# A minibinder for a Prauserella Imm1 family immunity protein

The target is an Imm1 family immunity protein from Prauserella.

Target sequence: MTATAPLLDHEDVLLAGADDAEQVIEQLAEHNRRRERDETGLCWWLQCQPGDEAPALLVGVRGEVGALQWFEGAHAVAPEQGANGDRVDYFTRWGHHNSVPPHVEVPLDTVHAAVREFASTGQQPTCVQWTETQL

Starting binder: MKKKEIVEELVAVLRKRGYSEEELEKFRKRVKNADEMSDKEIRAILKDYFGPTAVNLWPYLRKLQ

Backbone model:
């Protein structure tokens, strides 16, 4: 049996359904452990439908916290309880820089919950209270 | 707002997100005639130059106008 190709080997991660959530979470944890610098995070965009116009969930990991943003058309939101006071540098594994704005970082468990819900429903996670995000 | 003006707003956001002036100028030159380009063409160029980081910002900025 060949190993399943890692979902987080793609900068744009296409989720096929709820079964993908735990693989994504496990891979986030592995990349999080391998980060070389505490002050920077790693990030990916998750989608449940292909295409540049499909809703997208930005997910990032940085130690005990991670980043969440939701993009859907003209709708761009971040967690109401997001805690970072200043921009925080997140990178994709391919070097694309994403210095996330203030009020984006939440506990890592919240990132995982959002991933599970998004993978299961294909819709904006309701486990997070969302508010307009700075860009 | 014209697409060229939206490009400048996007460049300002990308600068805050960590892109260099050199990278931003290369993009600005590529979309010099943005007002004559479709949204699809501009998004494709954004994805090519900056990856998905930038693509989601374009429809958001367009609708703010």

Every structure and effect here is computed, by comparing predicted interfaces, rather than measured.

## The binder's helices and the loop before helix 4

The first mutant changes the binder's Val13 to Pro in helix 1 and Leu57 to Asp in helix 4. Neither has known contacts, since the starting design, the initial template, has no reliable placement on the target. Checked in silico, the pair looks like a downgrade. The placement stays uncertain, though proline may distort the helix.

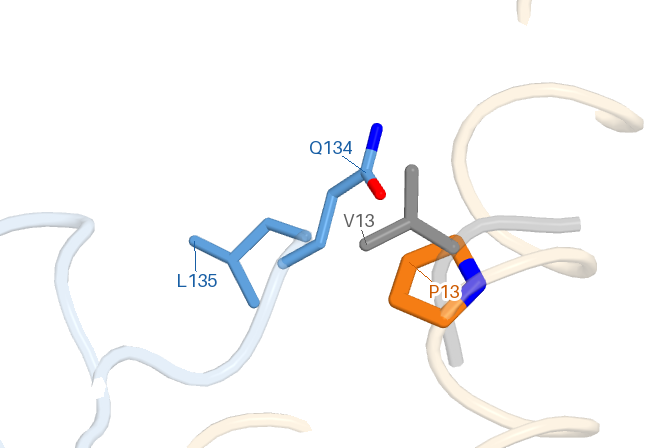
Val13 to Pro by the target's Gln134 and Leu135, with the old binder laid onto the new pose (old side chain gray, new orange, target blue). In every panel, a dashed line is a polar contact in that particular model; the discussion ignores those that don't recur across predictions.

Gly51 to Ala, in a loop, comes with Leu61 to Met in helix 4, both without assignable partners. Introduced into the binder, they compromise the predicted affinity. No dependable pose emerges to explain why.

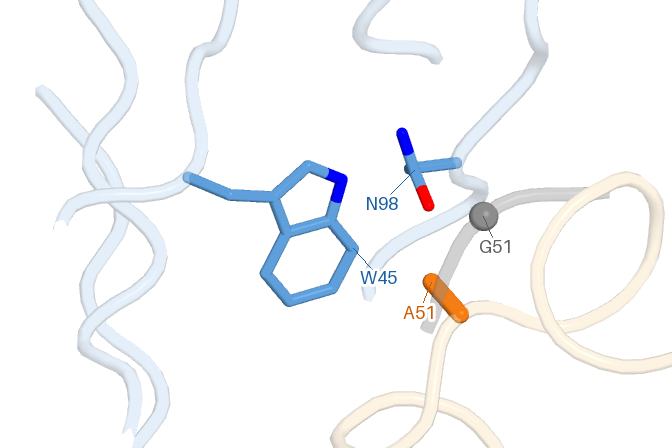
Gly51 to Ala by the target's Trp45 and Asn98, with the old binder laid onto the new pose.

Val13 to Ile and Leu61 to Glu revisit two of these unplaced positions. Set against the template, this mutant is predicted to bind more weakly. Its docking is also unresolved, leaving the cause open.

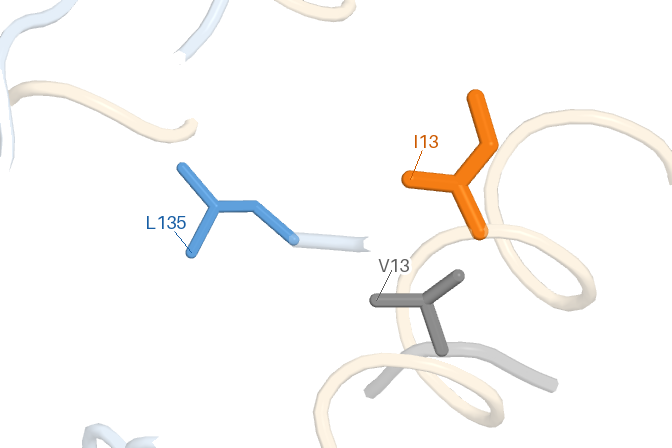
Val13 to Ile by the target's Leu135.

Arg43 to Leu removes a charge, of unknown partner, from helix 3. The mutant shows reduced binding in the model. There are still no trustworthy contacts to interpret.

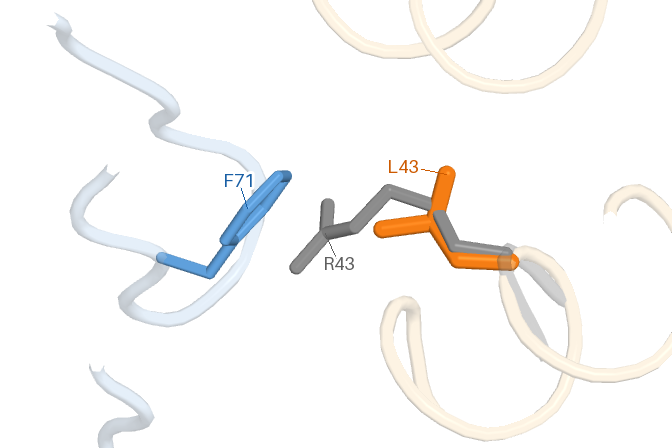
Arg43 to Leu by the target's Phe71, with the old binder laid onto the new pose.

Leu57 to Ala trims a helix 4 side chain that has no defined contacts. Checked computationally, it looks like a downgrade. Lost hydrophobic surface could matter, but the pose is too uncertain to tell.

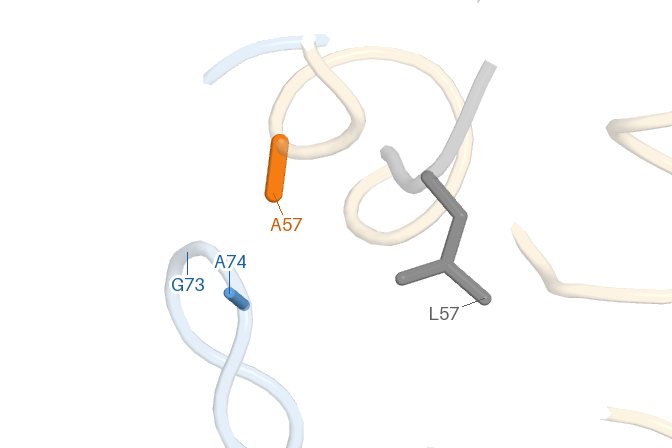
Leu57 to Ala by the target's Gly73 and Ala74, with the old binder laid onto the new pose.

## Helices 3 and 4

Thr53 to Ala removes a hydroxyl and a methyl from another unplaced helix 4 residue. With this change, predicted affinity is roughly conserved. Ala53 rests against the target's Trp45, but that contact brings no clear advantage, and the template keeps Thr53.

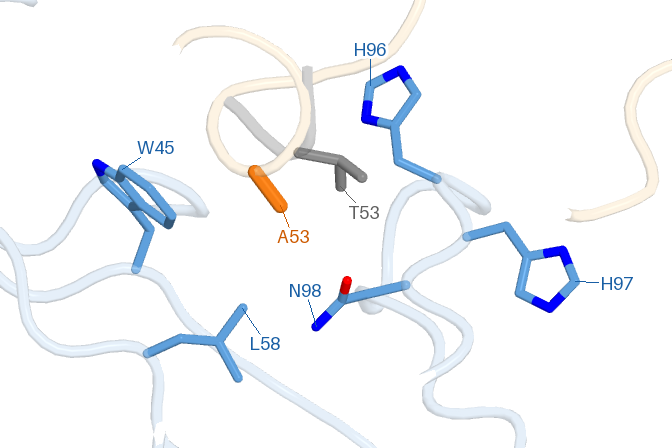
Thr53 to Ala among the target's Trp45, Leu58, His96, His97 and Asn98.

Asp48 to Glu in helix 3 accompanies Asn56 to Arg in helix 4, neither old residue having an established partner. Compared with the template, the mutant is predicted to bind far more tightly, and both changes carry forward. Arg56 forms a salt bridge with the target's Asp12, hydrogen-bonds to its Gln47 and lies against its Trp45 and Ala56. Glu48 makes no persistent contact. Arginine's long stem and charged tip plausibly suit this partly aromatic, partly acidic patch, although neither change is tested alone.

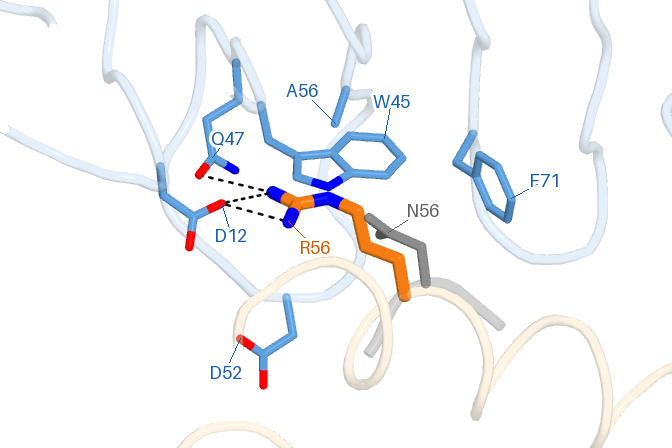
Asn56 to Arg among the target's Asp12, Trp45, Gln47, Asp52, Ala56 and Phe71.

## Helix 1, its following loop and the target's His96–Ser99 strand

Arg17 to Lys alters a helix 1 residue that hydrogen-bonds to the target's Gln69 and Asn98, leans on Asn98 and pairs backbones with Ser99, all near the like-charged Arg87. The mutant shows improved predicted binding and becomes the template. Lys17 gives up the bond to the target's Gln69, keeps the rest and adds hydrogen bonds to the backbones of Ser99 and Leu135. Its compact amine probably reaches those backbone oxygens more readily than arginine's broad tip.

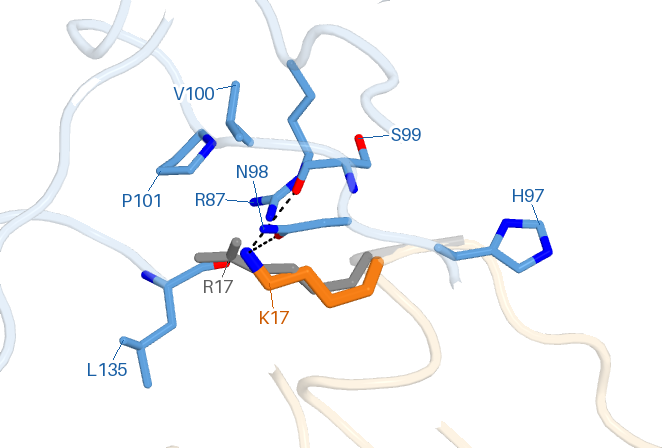
Arg17 to Lys among the target's Arg87, Asn98, Ser99 and Leu135.

Lys17 to Gln replaces that amine with an amide, while Tyr49 to Leu alters a helix 3 residue that grazes the target's His96. Checked in silico, the pair looks like a large downgrade. Leu49 still grazes His96. Gln17 bonds to the target's His97, Asn98 and Ser99 but not to Leu135. The binder's Lys16 picks up Leu135, and its Lys47 takes over from Arg43 in bridging the target's Asp52. The rearranged bonds are apparently poor substitutes, though either change could be responsible.

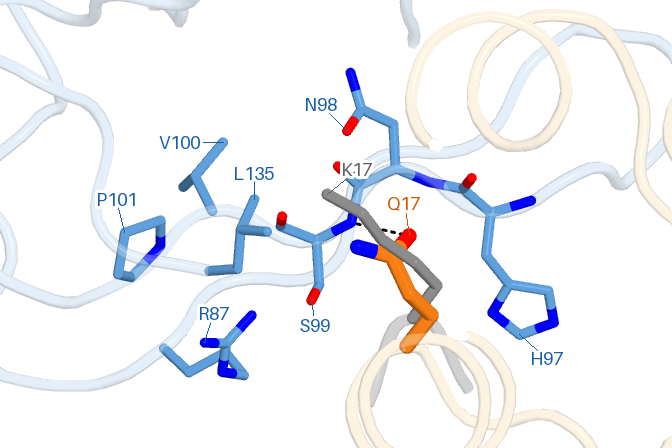
Lys17 to Gln among the target's His97, Asn98, Ser99 and Leu135.

Tyr19 to Gln changes a loop residue that rests on the target's His97 and hydrogen-bonds to its backbone. Introduced alone, it lowers the computed affinity. Gln19 keeps the bond but loses the packing, suggesting that the aromatic ring matters. The binder's Lys17 also loses a bond to the target's Ser99, and Pro59 leaves the target's Glu53.

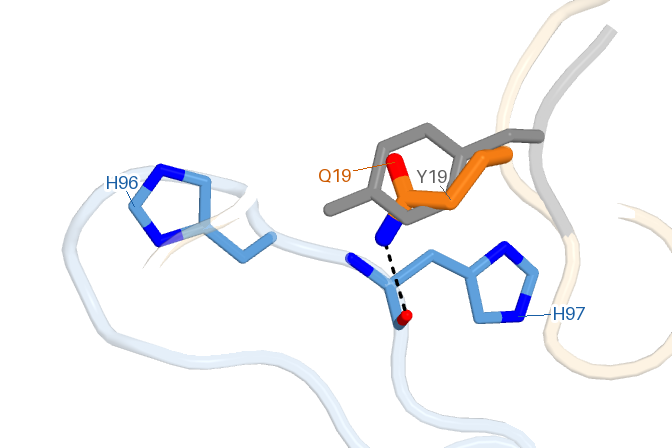
Tyr19 to Gln beside the target's His96 and His97.

## Around the target's Trp45 and Asp12

Phe50 to Leu comes with Thr53 to Gly. Phe50, in helix 3, only brushes the target's His96, whereas Thr53 sits against the target's Trp45 and hydrogen-bonds to both it and Asn98. Next to the template, this mutant is predicted to bind far more weakly. Leu50 still brushes His96, but Gly53 hardly reaches Trp45, and the binder's Lys17 and Tyr19 lose some hold on the target's strand. Glycine may both leave a gap and loosen helix 4, though Leu50 could contribute.

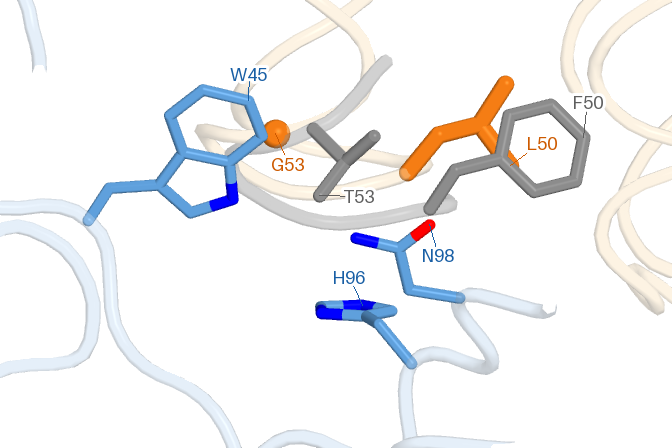
Thr53 to Gly and Phe50 to Leu by the target's Trp45, His96 and Asn98.

Val13 to Met and Lys47 to Leu replace, respectively, a contact with the target's Leu135 and a helix 3 salt bridge to its Asp12. The mutant shows sharply reduced binding in the model. Neither new residue holds a lasting contact, and the binder's Lys17 loses its bond to the target's Asn98. Leucine cannot pair with an acid, and methionine may fit valine's niche poorly, but their effects are not separated.

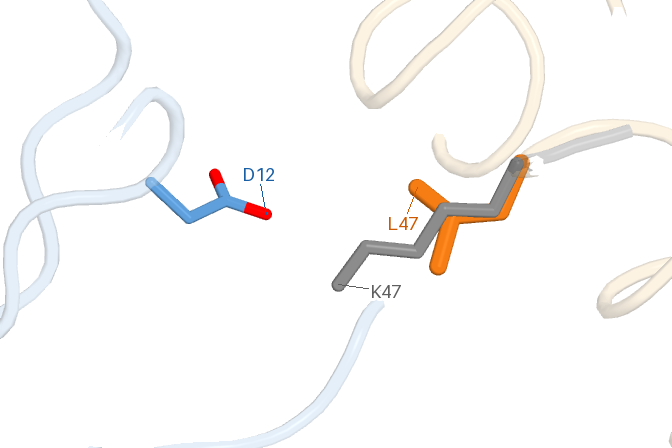
Lys47 to Leu beside the target's Asp12.

Lys17 to His is paired with Arg56 to Thr. Lys17 bonds to the target's Asn98, Ser99 and Leu135, while Arg56 engages its Asp12, Trp45, Gln47, Asp52 and Ala56. Checked computationally, this looks like a major downgrade. His17 keeps bonds to Asn98 and Ser99 but misses Leu135, and Thr56 merely skims Trp45. The binder's Leu57 also parts from the target's Phe71. Both replacements may simply be too short.

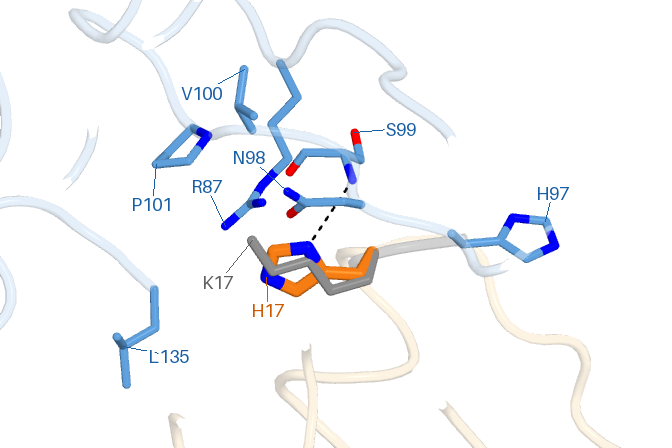
Lys17 to His among the target's Arg87, Asn98, Ser99 and Leu135.

Thr53 to Asp puts a charge where threonine hydrogen-bonds to the target's Trp45 and Asn98. Introduced into the binder, it severely compromises predicted affinity. Asp53 still meets Trp45 but makes neither bond, and the binder's Lys17 and Leu57 lose contacts too. A carboxylate is probably costly to bury beside this ring. Uncharged alanine made little difference here, albeit in the poorly placed starting design.

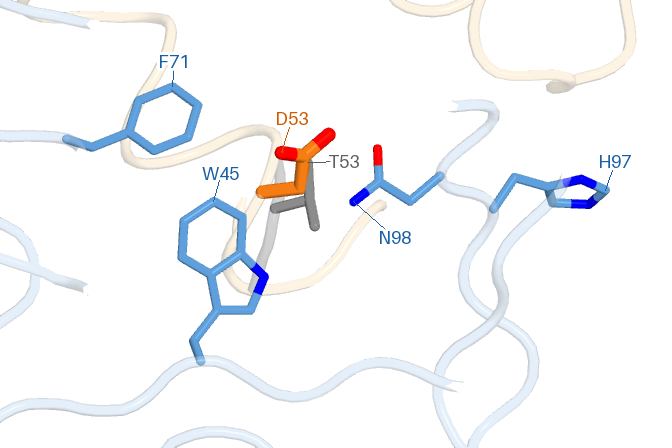
Thr53 to Asp among the target's Trp45, Phe71, His97 and Asn98.

## Around the target's Leu135 and Phe71

Lys17 to Arg restores the original residue at the site bonding to the target's Asn98, Ser99 and Leu135. Alongside it, Gly18 to Val alters a loop residue in faint contact with the target's His97. Against the template, the mutant is predicted to bind far more weakly, and its placement becomes unreliable. The earlier template docked with Arg17 and differs only at position 18, which implicates valine. The turn may need a backbone shape that glycine adopts easily.

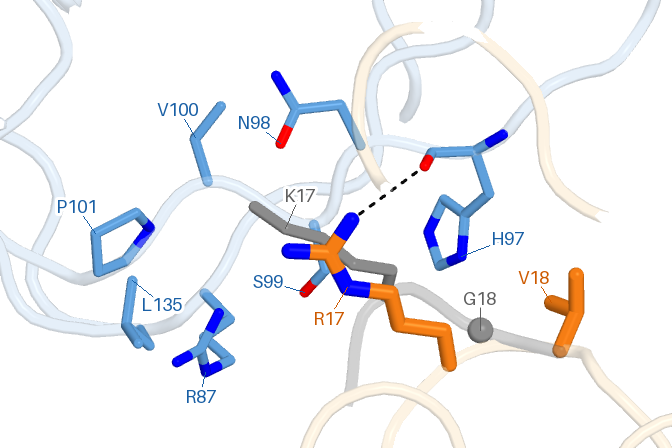
Lys17 to Arg and Gly18 to Val by the target's Arg87, His97, Asn98, Ser99 and Leu135.

Leu57 to Asn and Tyr60 to Arg change neighboring positions on one face of helix 4. Both old residues lie against the target's Phe71 and Leu135, and Tyr60 also covers its Ala74, His75 and Ala76. The mutant shows greatly reduced predicted binding. No dependable pose remains, presumably because a largely hydrophobic patch now faces polar side chains, though each change's share is unknown.

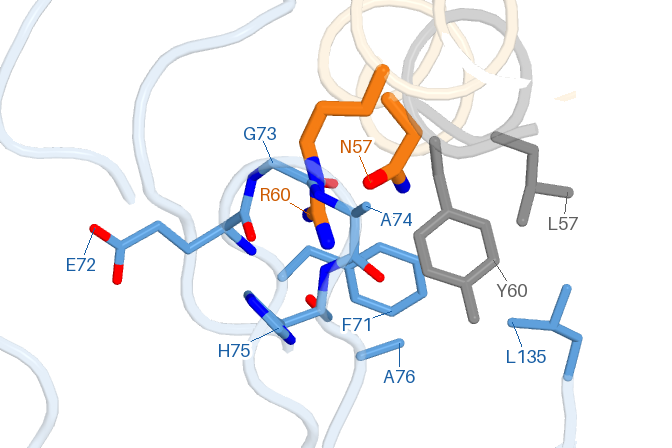
Tyr60 to Arg and Leu57 to Asn by the target's Phe71, Ala74, His75, Ala76 and Leu135, with the mutant laid onto the template's pose.

## The target's acidic patch and Asn98 region

Lys17 to Gly removes the side chain reaching the target's Asn98, Ser99 and Leu135, while Val55 to Gln alters a helix 4 contact with its Asp52. Checked in silico, the pair looks like a steep downgrade. Gln55 still touches Asp52, but Gly17 makes only a backbone bond to the target's His97. The binder's Leu57 and Pro59 also lose their hold on the target's Phe71 and Glu53, respectively. The missing lysine is the likelier cause, though it is not isolated.

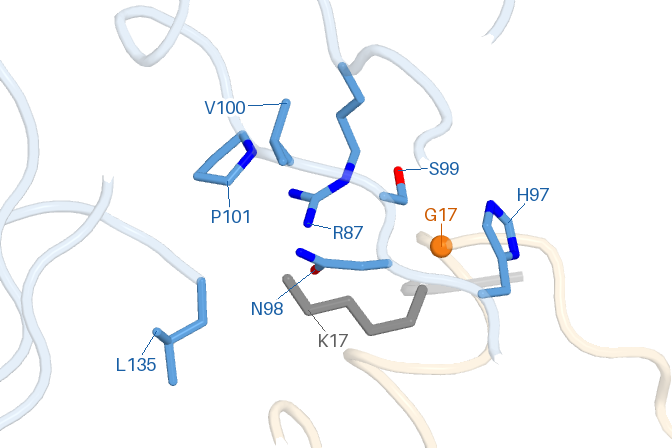
Lys17 to Gly among the target's His97, Asn98, Ser99 and Leu135.

Lys47 to Arg comes with Arg56 to Ile. Both old residues form salt bridges with the target's Asp12, and Arg56 also contacts its Trp45, Gln47, Asp52 and Ala56. Introduced together, the changes improve predicted affinity, and both enter the template. Arg47 bridges the target's Asp12 and Asp52, while Ile56 nestles against its Trp45, Ala56 and Phe71. The pair seems to divide the work, with arginine serving the acids and isoleucine filling a hydrophobic site that the smaller, polar threonine scarcely reached.

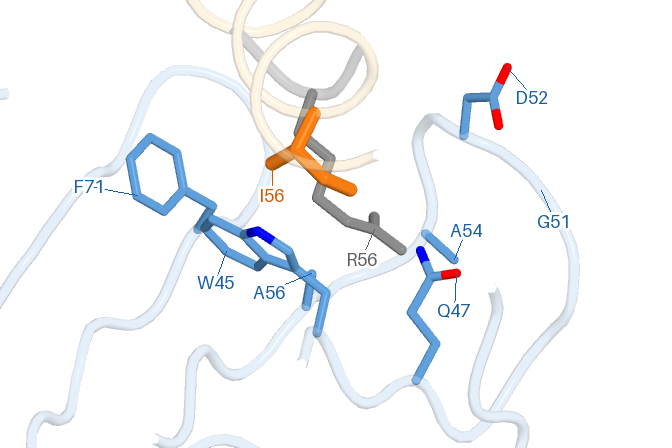
Arg56 to Ile among the target's Trp45, Gln47, Asp52, Ala56 and Phe71.

Lys17 to Leu is combined with Pro52 to Tyr. Lys17 retains its bonds to the target's Asn98, Ser99 and Leu135 in the template, and Pro52, early in helix 4, rests against the target's Glu11 and Trp45. Relative to the template, this mutant is predicted to bind far more weakly. Tyr52 adds packing against the target's Asp12 and Gln47 and bonds to its Glu11 and Gln47, but Leu17 makes only glancing contacts, and the binder's Arg47 loses its bridge to the target's Asp52. Those lost polar interactions probably outweigh the added surface.

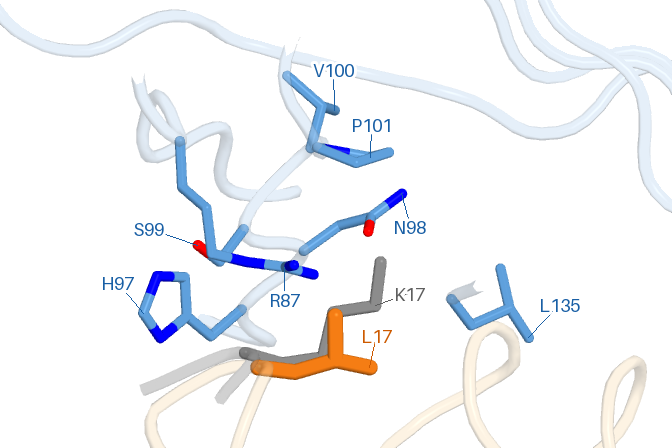
Lys17 to Leu among the target's Arg87, His97, Asn98 and Ser99.

## What the target wants from a binder

The best design carries Arg17 to Lys, Lys47 to Arg, Asp48 to Glu and Asn56 to Ile. It is predicted to bind far better than the start, with a confidently modelled interface.

Final binder: MKKKEIVEELVAVLRKKGYSEEELEKFRKRVKNADEMSDKEIRAILREYFGPTAVILWPYLRKLQ

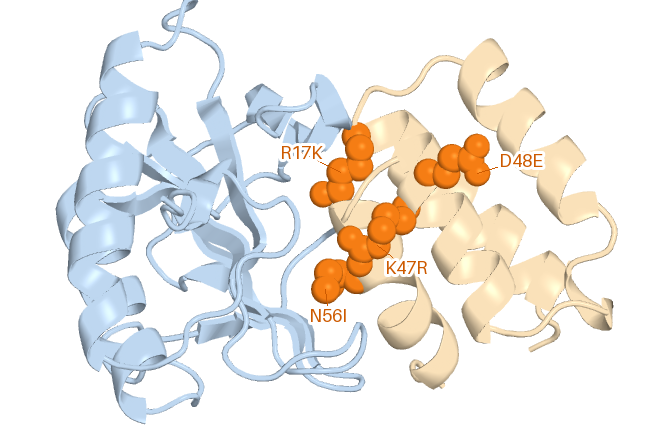
The whole final complex, with the target pale blue, the binder pale orange and side chains that differ from the start as orange spheres.

The predictions favor a hydrophobic face on helix 4. The binder's Ile56, Leu57 and Tyr60 together cover the target's Trp45, Ala56, Phe71, Ala74 to Ala76 and Leu135, with Val13 from helix 1 also meeting Leu135. Binder position 53 suits a small, uncharged hydrogen-bonding residue, threonine, against Trp45.

Around that core, they favor positive charges facing the target's acids: Arg47 for Asp12 and Asp52, Arg43 for Asp52, and the untested Lys63 for Glu53. Along the target's His97–Ser99 stretch, they favor lysine at binder position 17 despite the nearby target Arg87, glycine at 18 and an aromatic ring at 19.

The predictions argue most directly against Asp53, Val18 and Gln19 in the binder. With less certainty, since these changes come in pairs, they also disfavor shortening or neutralizing Lys17, removing the charge at 47, glycine at 53, threonine at 56 and polar residues at 57 and 60.